# Mutating an antibody Fv against protein adenylyltransferase

The target is protein adenylyltransferase: MQLKKIKEILKKHENELREKFGIREIMIFGSTVRGEATEKSDVDILAEFEKDISLLDLVKAELYISRLLGIKVDLIPKEDLREELKDRILREAVPI

Our starting Fv, numbered sequentially along each chain: VH: QVQLVESGGGVVQPGRSLRLSCAASGFTFSSYAMHWVRQAPGKGLEWVAVISADSSRKYSVDSVKGRFTISRDNSKNTLFLQMNSLRAEDTAVYYCAKDLFPDIIAFVMDVWGQGTTVTVSS VL: QSVLTQPPSVSAAPGQKVTISCSGSSSIDDIDFVSWYQQLPGTAPKLLIYDDSNRPSGIPDRFSGSKSGTSTTLGITGLQTGDEADYYCGTPDFSIFSLVFGGGTKLTVL

Here is the predicted structure of the unmutated complex.
């Protein structure tokens, strides 16, 4: 699935994601953004949540977004970025 | 041709265990989530459990949590349901089913087996 | 209890059209990603429709799905005696990591 289509789907459901999961900001990064994604590639999504999210609720959000896209999603809270990767990921990440 | 064949059903007393197997062929088993669905005699469908393609996620209906365990062996293209502490209300035909989309859990089952019957009675 | 409501039965003559509804409880505004399954007598269920309106390969176009608000509908045109079966809708419920089926609708072709 191409970056443009992923952004369209996520943007269309932005209010629903906020209401169901408290997602305030959504960004895409990784191989999808670099144009290196294959059919088997996960979609890497960086999300800012309105409040701290439990691991259980994070899994629910990840499964829901994967179902919207039809592709495996790796959903990462922005506050969980490892410091050694943070600058690279935030530089390449694009908002929906 | 995609095919799913269940086995391991039988008649058992309450409190006993059974292990169901589902042999898969005709598709890349390791790429798809797999489900168990049951149907009590004369009743509708009840979803039981799902396992992700890589086994990293497993979910089940509350009525079987702690008693049933879904598992898979991707090297043998086989899905399992370990059923412990069986009750009369677990009496049903048990179907295995393939999820439609690769690498996610979509909760859409595009291919079903023919089912195996479990009867729990004293 | 099932949170998806289907009529318990419907009937029509060969060649006619029927619709089968599937709706969430009053506590659910919309249902999403609805799938429909046909279960012929003595057989396993078969997927007819997924994501409300998509037909998998091999399902004839006389089977259709549509969504209106909180309700989803399976339509069957050109009814045949071989369509006599039980029909189930299903939807994921991500709040409990489950799939929920409706209670089923028995279609009789008279």
């Amino acid at each position: 699935m191409q970056l443009k289509k992923i952004k369209e789907i996520l943007k269309k459901h932005e209010n629903e994601l906020r209401e169901k999961f408290g997602i305030r900001e959504i960004m895409i990064f990784g191989s999808t953004v670099r144009g290196e994604a294959t059919e088997k590639s996960d979609v890497d999504i960086l999300a800012e949540f309105e409040k701290d999210i439990s691991l259980l609720d994070l899994v629910k959000a990840e499964l829901y977004i994967s179902r919207l896209l039809g592709i495996k999603v790796d959903l990462i809270p922005k506050e969980d970025l490892r410091e050694e990767l943070k600058d690279r990921i935030l530089r390449e990440a694009v908002p929906i | 041709q995609v095919q799913l064949v269940e086995s391991g059903g039988g008649v058992v007393q309450p409190g006993r265990s059974l292990r169901l197997s589902c042999a898969a062929s005709g598709f890349t088993f390791s790429s798809y989530a797999m489900h168990w669905v049951r149907q009590a005699p004369g009743k509708g469908l009840e979803w039981v459990a799902v396992i992700s393609a890589d086994s990293s996620r497993k979910y089940s209906v509350d009525s079987v949590k702690g008693r049933f365990t879904i598992s898979r062996d991707n090297s043998k293209n086989t899905l399992f349901l370990q059923m412990n502490s069986l009750r009369a209300e677990d009496t049903a035909v048990y179907y295995c089913a393939k999820d439609l989309f690769p690498d996610i859990i979509a909760f859409v089952m595009d291919v079903w087996g023919q089912g195996t019957t479990v009867t729990v009675s004293s | 209890q099932s949170v998806l409501t289907q009529p318990p039965s419907v009937s029509a003559a060969p060649g006619q059209k029927v619709t089968i509804s599937c709706s969430g409880s009053s506590s659910i505004d919309d249902i999403d990603f609805v799938s429909w399954y046909q279960q012929l007598p003595g057989t396993a269920p078969k997927l007819l429709i997924y994501d409300d309106s998509n037909r998998p390969s091999g399902i004839p176009d006389r089977f259709s799905g549509s969504k209106s608000g909180t309700s989803t509908t399976l339509g069957i045109t050109g009814l045949q005696t071989g369509d006599e079966a039980d029909y189930y809708c299903g939807t994921p419920d991500f709040s409990i990591f489950s799939l929920v089926f409706g209670g089923g609708t028995k279609l009789t072709v008279l």

Every structure and outcome here is a computed prediction, and none comes from an experiment.

Step 1. We begin with VH Asp103Glu, and the result is a tighter predicted binder than the starting design. This CDR-H3 residue only grazes target Lys72, before and after. A longer acid may sit more comfortably near that positive charge, but the contacts don't explain the gain. The variant becomes the template, the best design so far, on which we build.

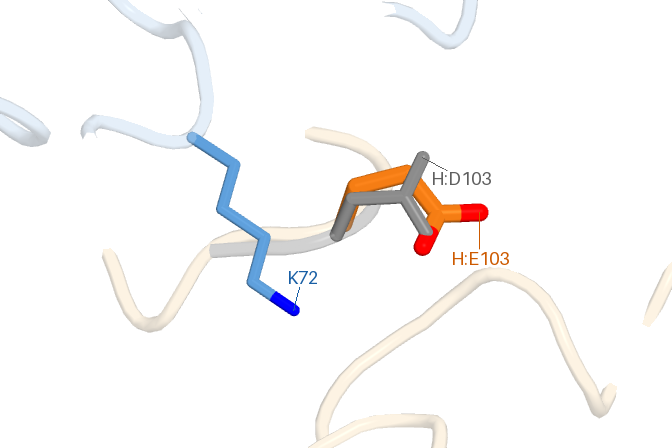
VH Asp103Glu beside target Lys72, with the old side chain in gray, the new one in orange and the target's residues in blue. In every panel, a dashed line is a polar contact in that particular model; the text follows the consensus of the predictions, so the two can differ.

Step 2. With VL Asp30Ile/Asp51Met, the Fv is predicted to bind far less avidly. In the template, VL Asp30 has no lasting contact with the target, while Asp51 in CDR-L2 forms a salt bridge with target Arg67. The variant cannot be placed reliably. Losing the bridge is the likelier cause, though the pair leaves that open. We keep neither mutation.

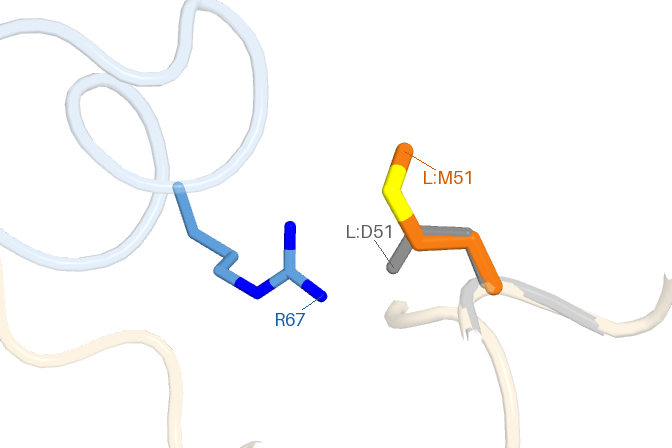
VL Asp51Met near target Arg67, with the variant laid onto the template's pose.

Step 3. A note on VL Ser95Gln: predicted binding stays about where it is. This CDR-L3 position hydrogen-bonds to target Lys60 through the backbone, and glutamine keeps that bond while adding a side-chain one. Perhaps the addition only repays the cost of shedding water. Serine stays.

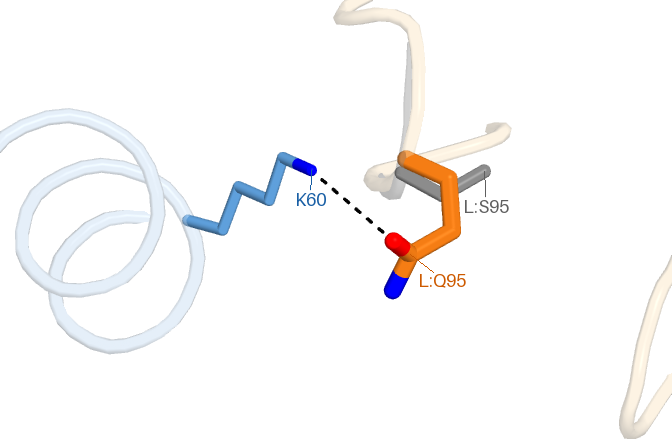
VL Ser95Gln beside target Lys60.

Step 4. For VL Phe97Tyr, the model expects binding to fall sharply. The CDR-L3 phenylalanine rests on a helical patch formed by target Leu56, Val59, Lys60 and Leu63. With tyrosine, no convincing binding arrangement emerges. The added hydroxyl may lack room or a partner on this largely greasy surface, and we leave the template alone.

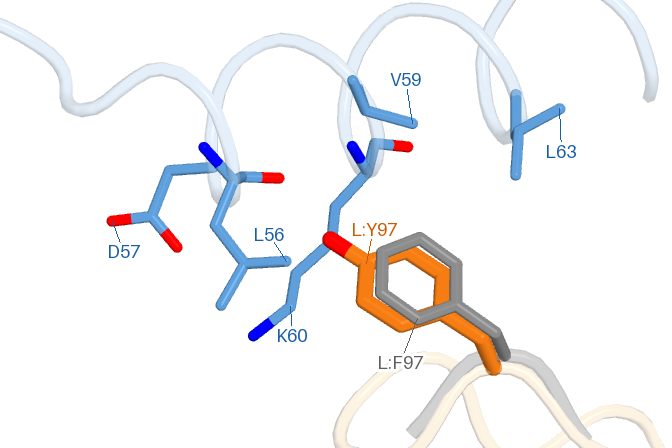
VL Phe97Tyr laid onto the template's pose, with target Leu56, Asp57, Val59, Lys60 and Leu63.

Step 5. The VH Val108Asp variant shows essentially unchanged binding in the prediction. Valine in CDR-H3 only brushes target Arg67, whereas aspartate forms a salt bridge with it. That arginine already pairs with VL Asp51, so another acid may have little to add. We keep valine.

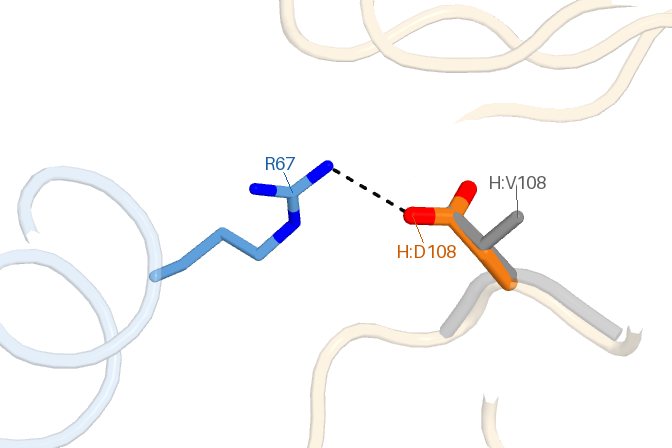
VH Val108Asp beside target Arg67.

Step 6. Now it is VL Phe94Trp under evaluation, and the result is a looser predicted binder than the template. Either ring at this CDR-L3 position lies against target Leu63, Tyr64 and Arg67, so the contacts give no clear reason. The bulkier indole may simply fit less well, and we set it aside.

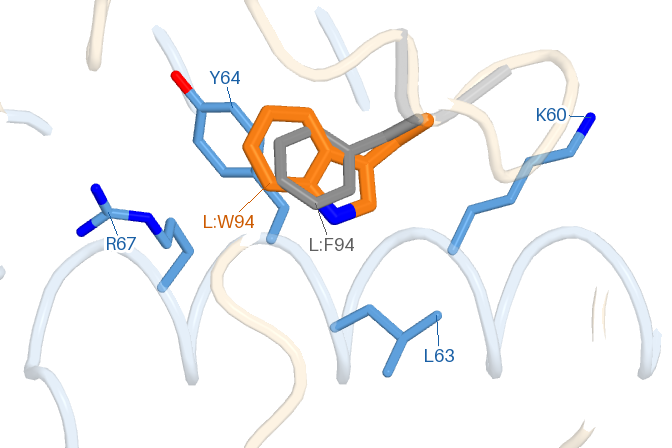
VL Phe94Trp among target Lys60, Leu63, Tyr64 and Arg67.

Step 7. With VL Asp51Gln, the Fv is expected to bind much less avidly. Glutamine is polar but lacks the charge behind aspartate's salt bridge to target Arg67, and the modelled complex becomes uncertain. This time the mutation stands alone, so together with step 2 it suggests that the negative charge matters here. Aspartate stays.

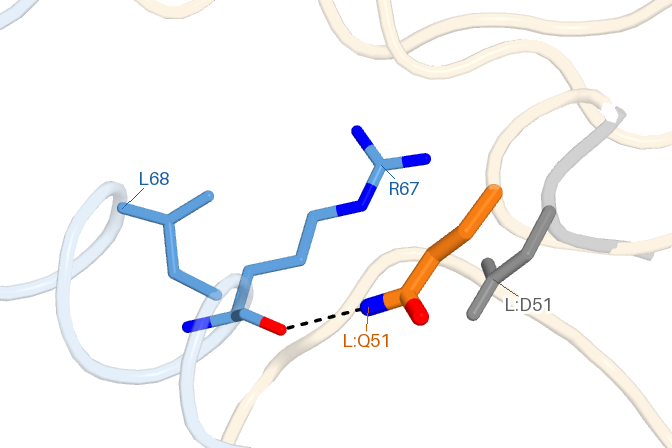
VL Asp51Gln near target Arg67 and Leu68.

Step 8. A note on VH Ala106Glu: predicted binding goes down steeply. The CDR-H3 alanine sits against target Arg67 and makes a backbone hydrogen bond to it, while the glutamate variant finds no dependable fit. An acid beside an arginine sounds attractive, but where the backbone comes this close, a long, charged side chain probably has no room. We discard it.

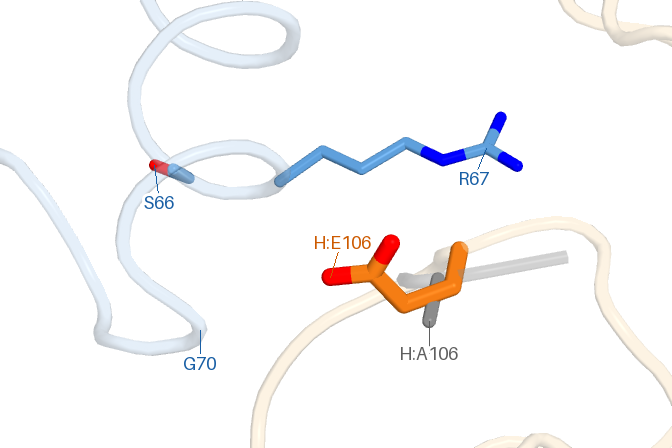
VH Ala106Glu with target Ser66, Arg67 and Gly70.

Step 9. For VL Phe97Leu, the model expects binding to rise. Phenylalanine touches target Leu56, Val59, Lys60 and Leu63, and leucine retains only Lys60, so the contacts alone don't account for the gain. Recalling tyrosine, we might infer that this spot prefers a smaller, nonpolar side chain. Leucine enters the template.

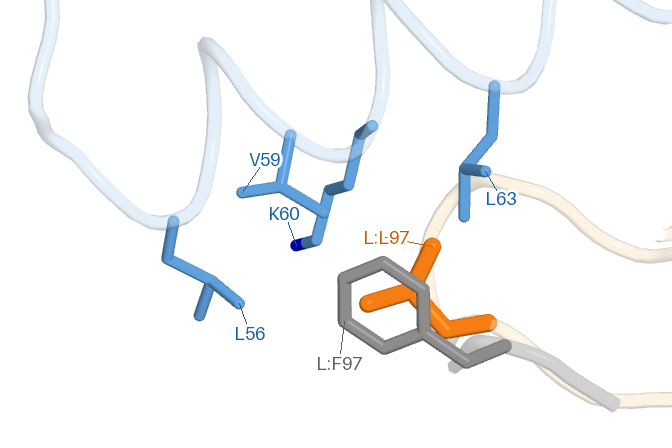
VL Phe97Leu with target Leu56, Val59, Lys60 and Leu63.

Step 10. The VH Ala106Gly/VL Phe94Tyr variant shows improved predicted binding. Glycine gives up alanine's packing against target Arg67 but holds the backbone hydrogen bond, and tyrosine preserves the ring's contacts with target Leu63, Tyr64 and Arg67. VH Phe101 now leans on that arginine too. Removing a methyl group may let CDR-H3 settle differently, but we cannot credit either mutation alone. Both join the template.

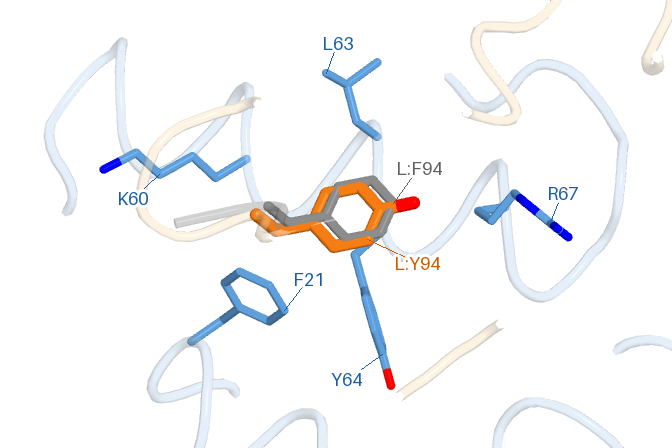
VL Phe94Tyr among target Phe21, Lys60, Leu63, Tyr64 and Arg67.

Step 11. Here we evaluate VH Ile104Val/VL Tyr94Phe, and get a far looser predicted binder than the template. The CDR-H3 isoleucine spans target Ser66, in a helix, and Gly70, Ile71 and Lys72 in the following loop. Valine no longer reaches the serine, while the VL ring keeps its partners. VL Asp30 also ceases to sit near the like-charged target Glu16, which ought to help. The lost reach, the lost hydroxyl or both may be responsible, and we take neither mutation.

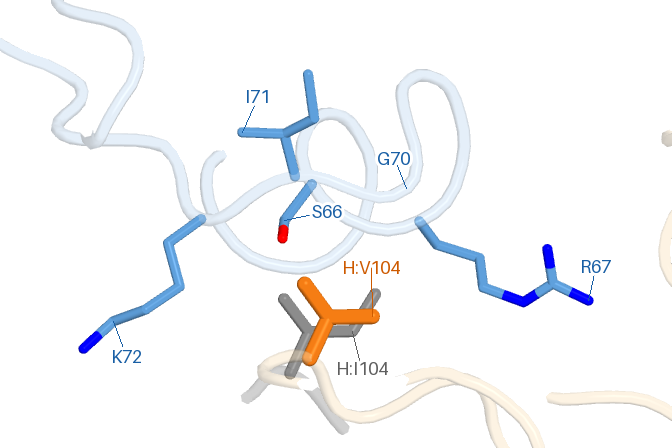
VH Ile104Val with target Ser66, Arg67, Gly70, Ile71 and Lys72.

Step 12. With VH Arg57Trp/VL Tyr94Phe, the modelled Fv binds less avidly. In CDR-H2, a salt bridge to target Glu62 gives way to tryptophan packing against target Val59. The VL ring again keeps its neighbours, but VL Asp32 loses its salt bridge to target Lys20. The missing charge pairs are a plausible cause, although the hydroxyl may count too. The template stands.

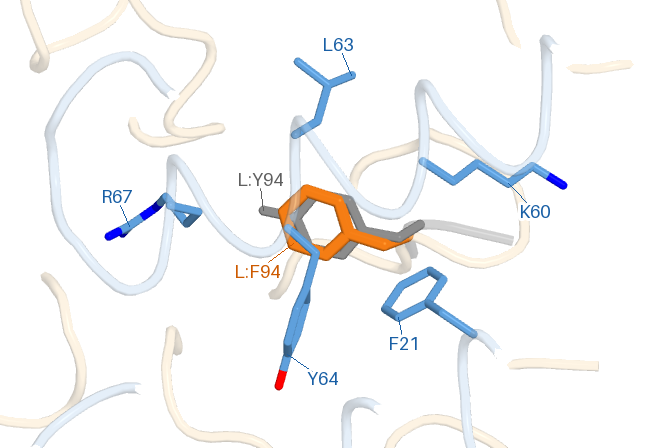
VL Tyr94Phe among target Phe21, Lys60, Leu63, Tyr64 and Arg67.

Step 13. A note on VH Phe101Leu/Gly106Thr: computed binding goes down. Where phenylalanine rests on target Arg67, leucine only skims target Gly70. Threonine keeps the backbone bond to the arginine and presses against it, and VH Arg57 gains contact with target Val59. The branched threonine may crowd CDR-H3, though this pair cannot settle that. We drop both.

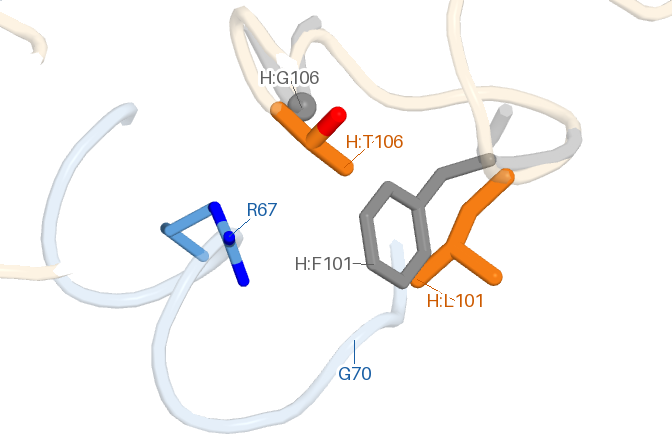
VH Phe101Leu/Gly106Thr near target Arg67 and Gly70.

Step 14. For VH Val108Glu, the model expects binding to hold roughly level. A glancing contact with target Arg67 becomes a salt bridge, and VH Arg57 picks up target Val59, but VH Gly106 loses its backbone bond to target Arg67. These changes may cancel. As in step 5, an acid brings no clear benefit, so valine remains.

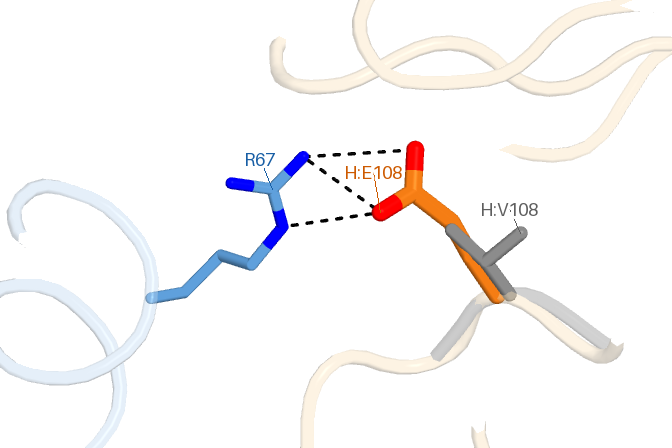
VH Val108Glu beside target Arg67.

Step 15. The VH Phe101Leu variant shows about the same predicted binding. Here leucine takes over the ring's packing against target Arg67, although VH Ile104 slips away from target Ser66. That points to threonine, alone or in combination with leucine, as the trouble in step 13. We stay with phenylalanine.

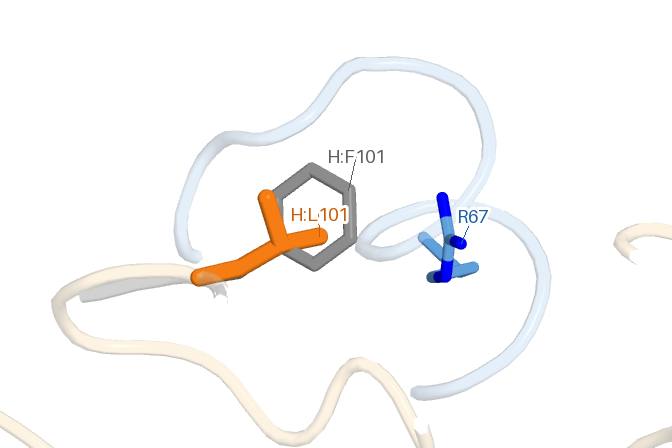
VH Phe101Leu beside target Arg67.

Step 16. It is VH Ile104Leu that we evaluate now, and it gives a looser predicted binder than the template. Leucine keeps target Ser66, Gly70 and Ile71 but trades Lys72 for Arg67, while VH Arg57 gains target Val59. Both valine and leucine miss part of isoleucine's footprint, which suggests that its particular shape matters. Isoleucine stays.

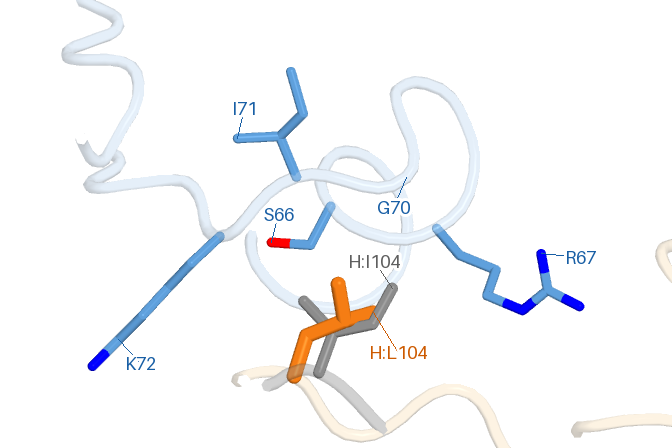
VH Ile104Leu with target Ser66, Arg67, Gly70, Ile71 and Lys72.

The best design overall is the template from step 10, carrying VH Asp103Glu/Ala106Gly and VL Phe94Tyr/Phe97Leu. It is predicted to bind far better than the start, with a confidently modelled interface.

Its sequence: VH: QVQLVESGGGVVQPGRSLRLSCAASGFTFSSYAMHWVRQAPGKGLEWVAVISADSSRKYSVDSVKGRFTISRDNSKNTLFLQMNSLRAEDTAVYYCAKDLFPEIIGFVMDVWGQGTTVTVSS VL: QSVLTQPPSVSAAPGQKVTISCSGSSSIDDIDFVSWYQQLPGTAPKLLIYDDSNRPSGIPDRFSGSKSGTSTTLGITGLQTGDEADYYCGTPDYSILSLVFGGGTKLTVL

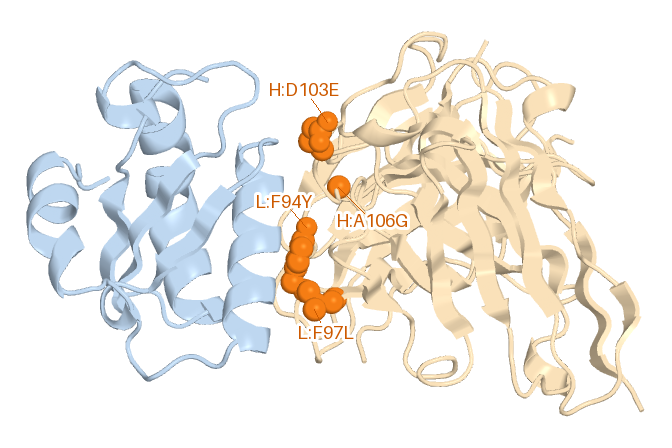
The whole final complex, with the target in pale blue, the binder in pale orange and the side chains that differ from the start as orange spheres.

So what does this target want? The predictions favor a binder built around target Arg67, with aspartate at VL 51 to pair with its charge, a tiny residue at VH 106 for the backbone bond, and phenylalanine or leucine at VH 101 to lie against it. Along the same helix, they favor leucine at VL 97 and a ring smaller than tryptophan at VL 94, where tyrosine is supported only jointly with VH Gly106. Toward the target's loop, they prefer isoleucine at VH 104 and glutamate at VH 103.

VH Arg57 pairs with target Glu62 and seems worth keeping, though it is never mutated alone. VH Tyr59 and VL Phe33 supply aromatic packing, and VL Asp32 pairs with target Lys20, but these go untested.

The predictions argue against neutralizing VL 51, putting a long or branched residue at VH 106, placing tyrosine at VL 97 or reshaping VH 104. Extra polar contacts from VL 95 or VH 108 leave predicted binding about the same, so a good fit appears to matter more here than added contacts.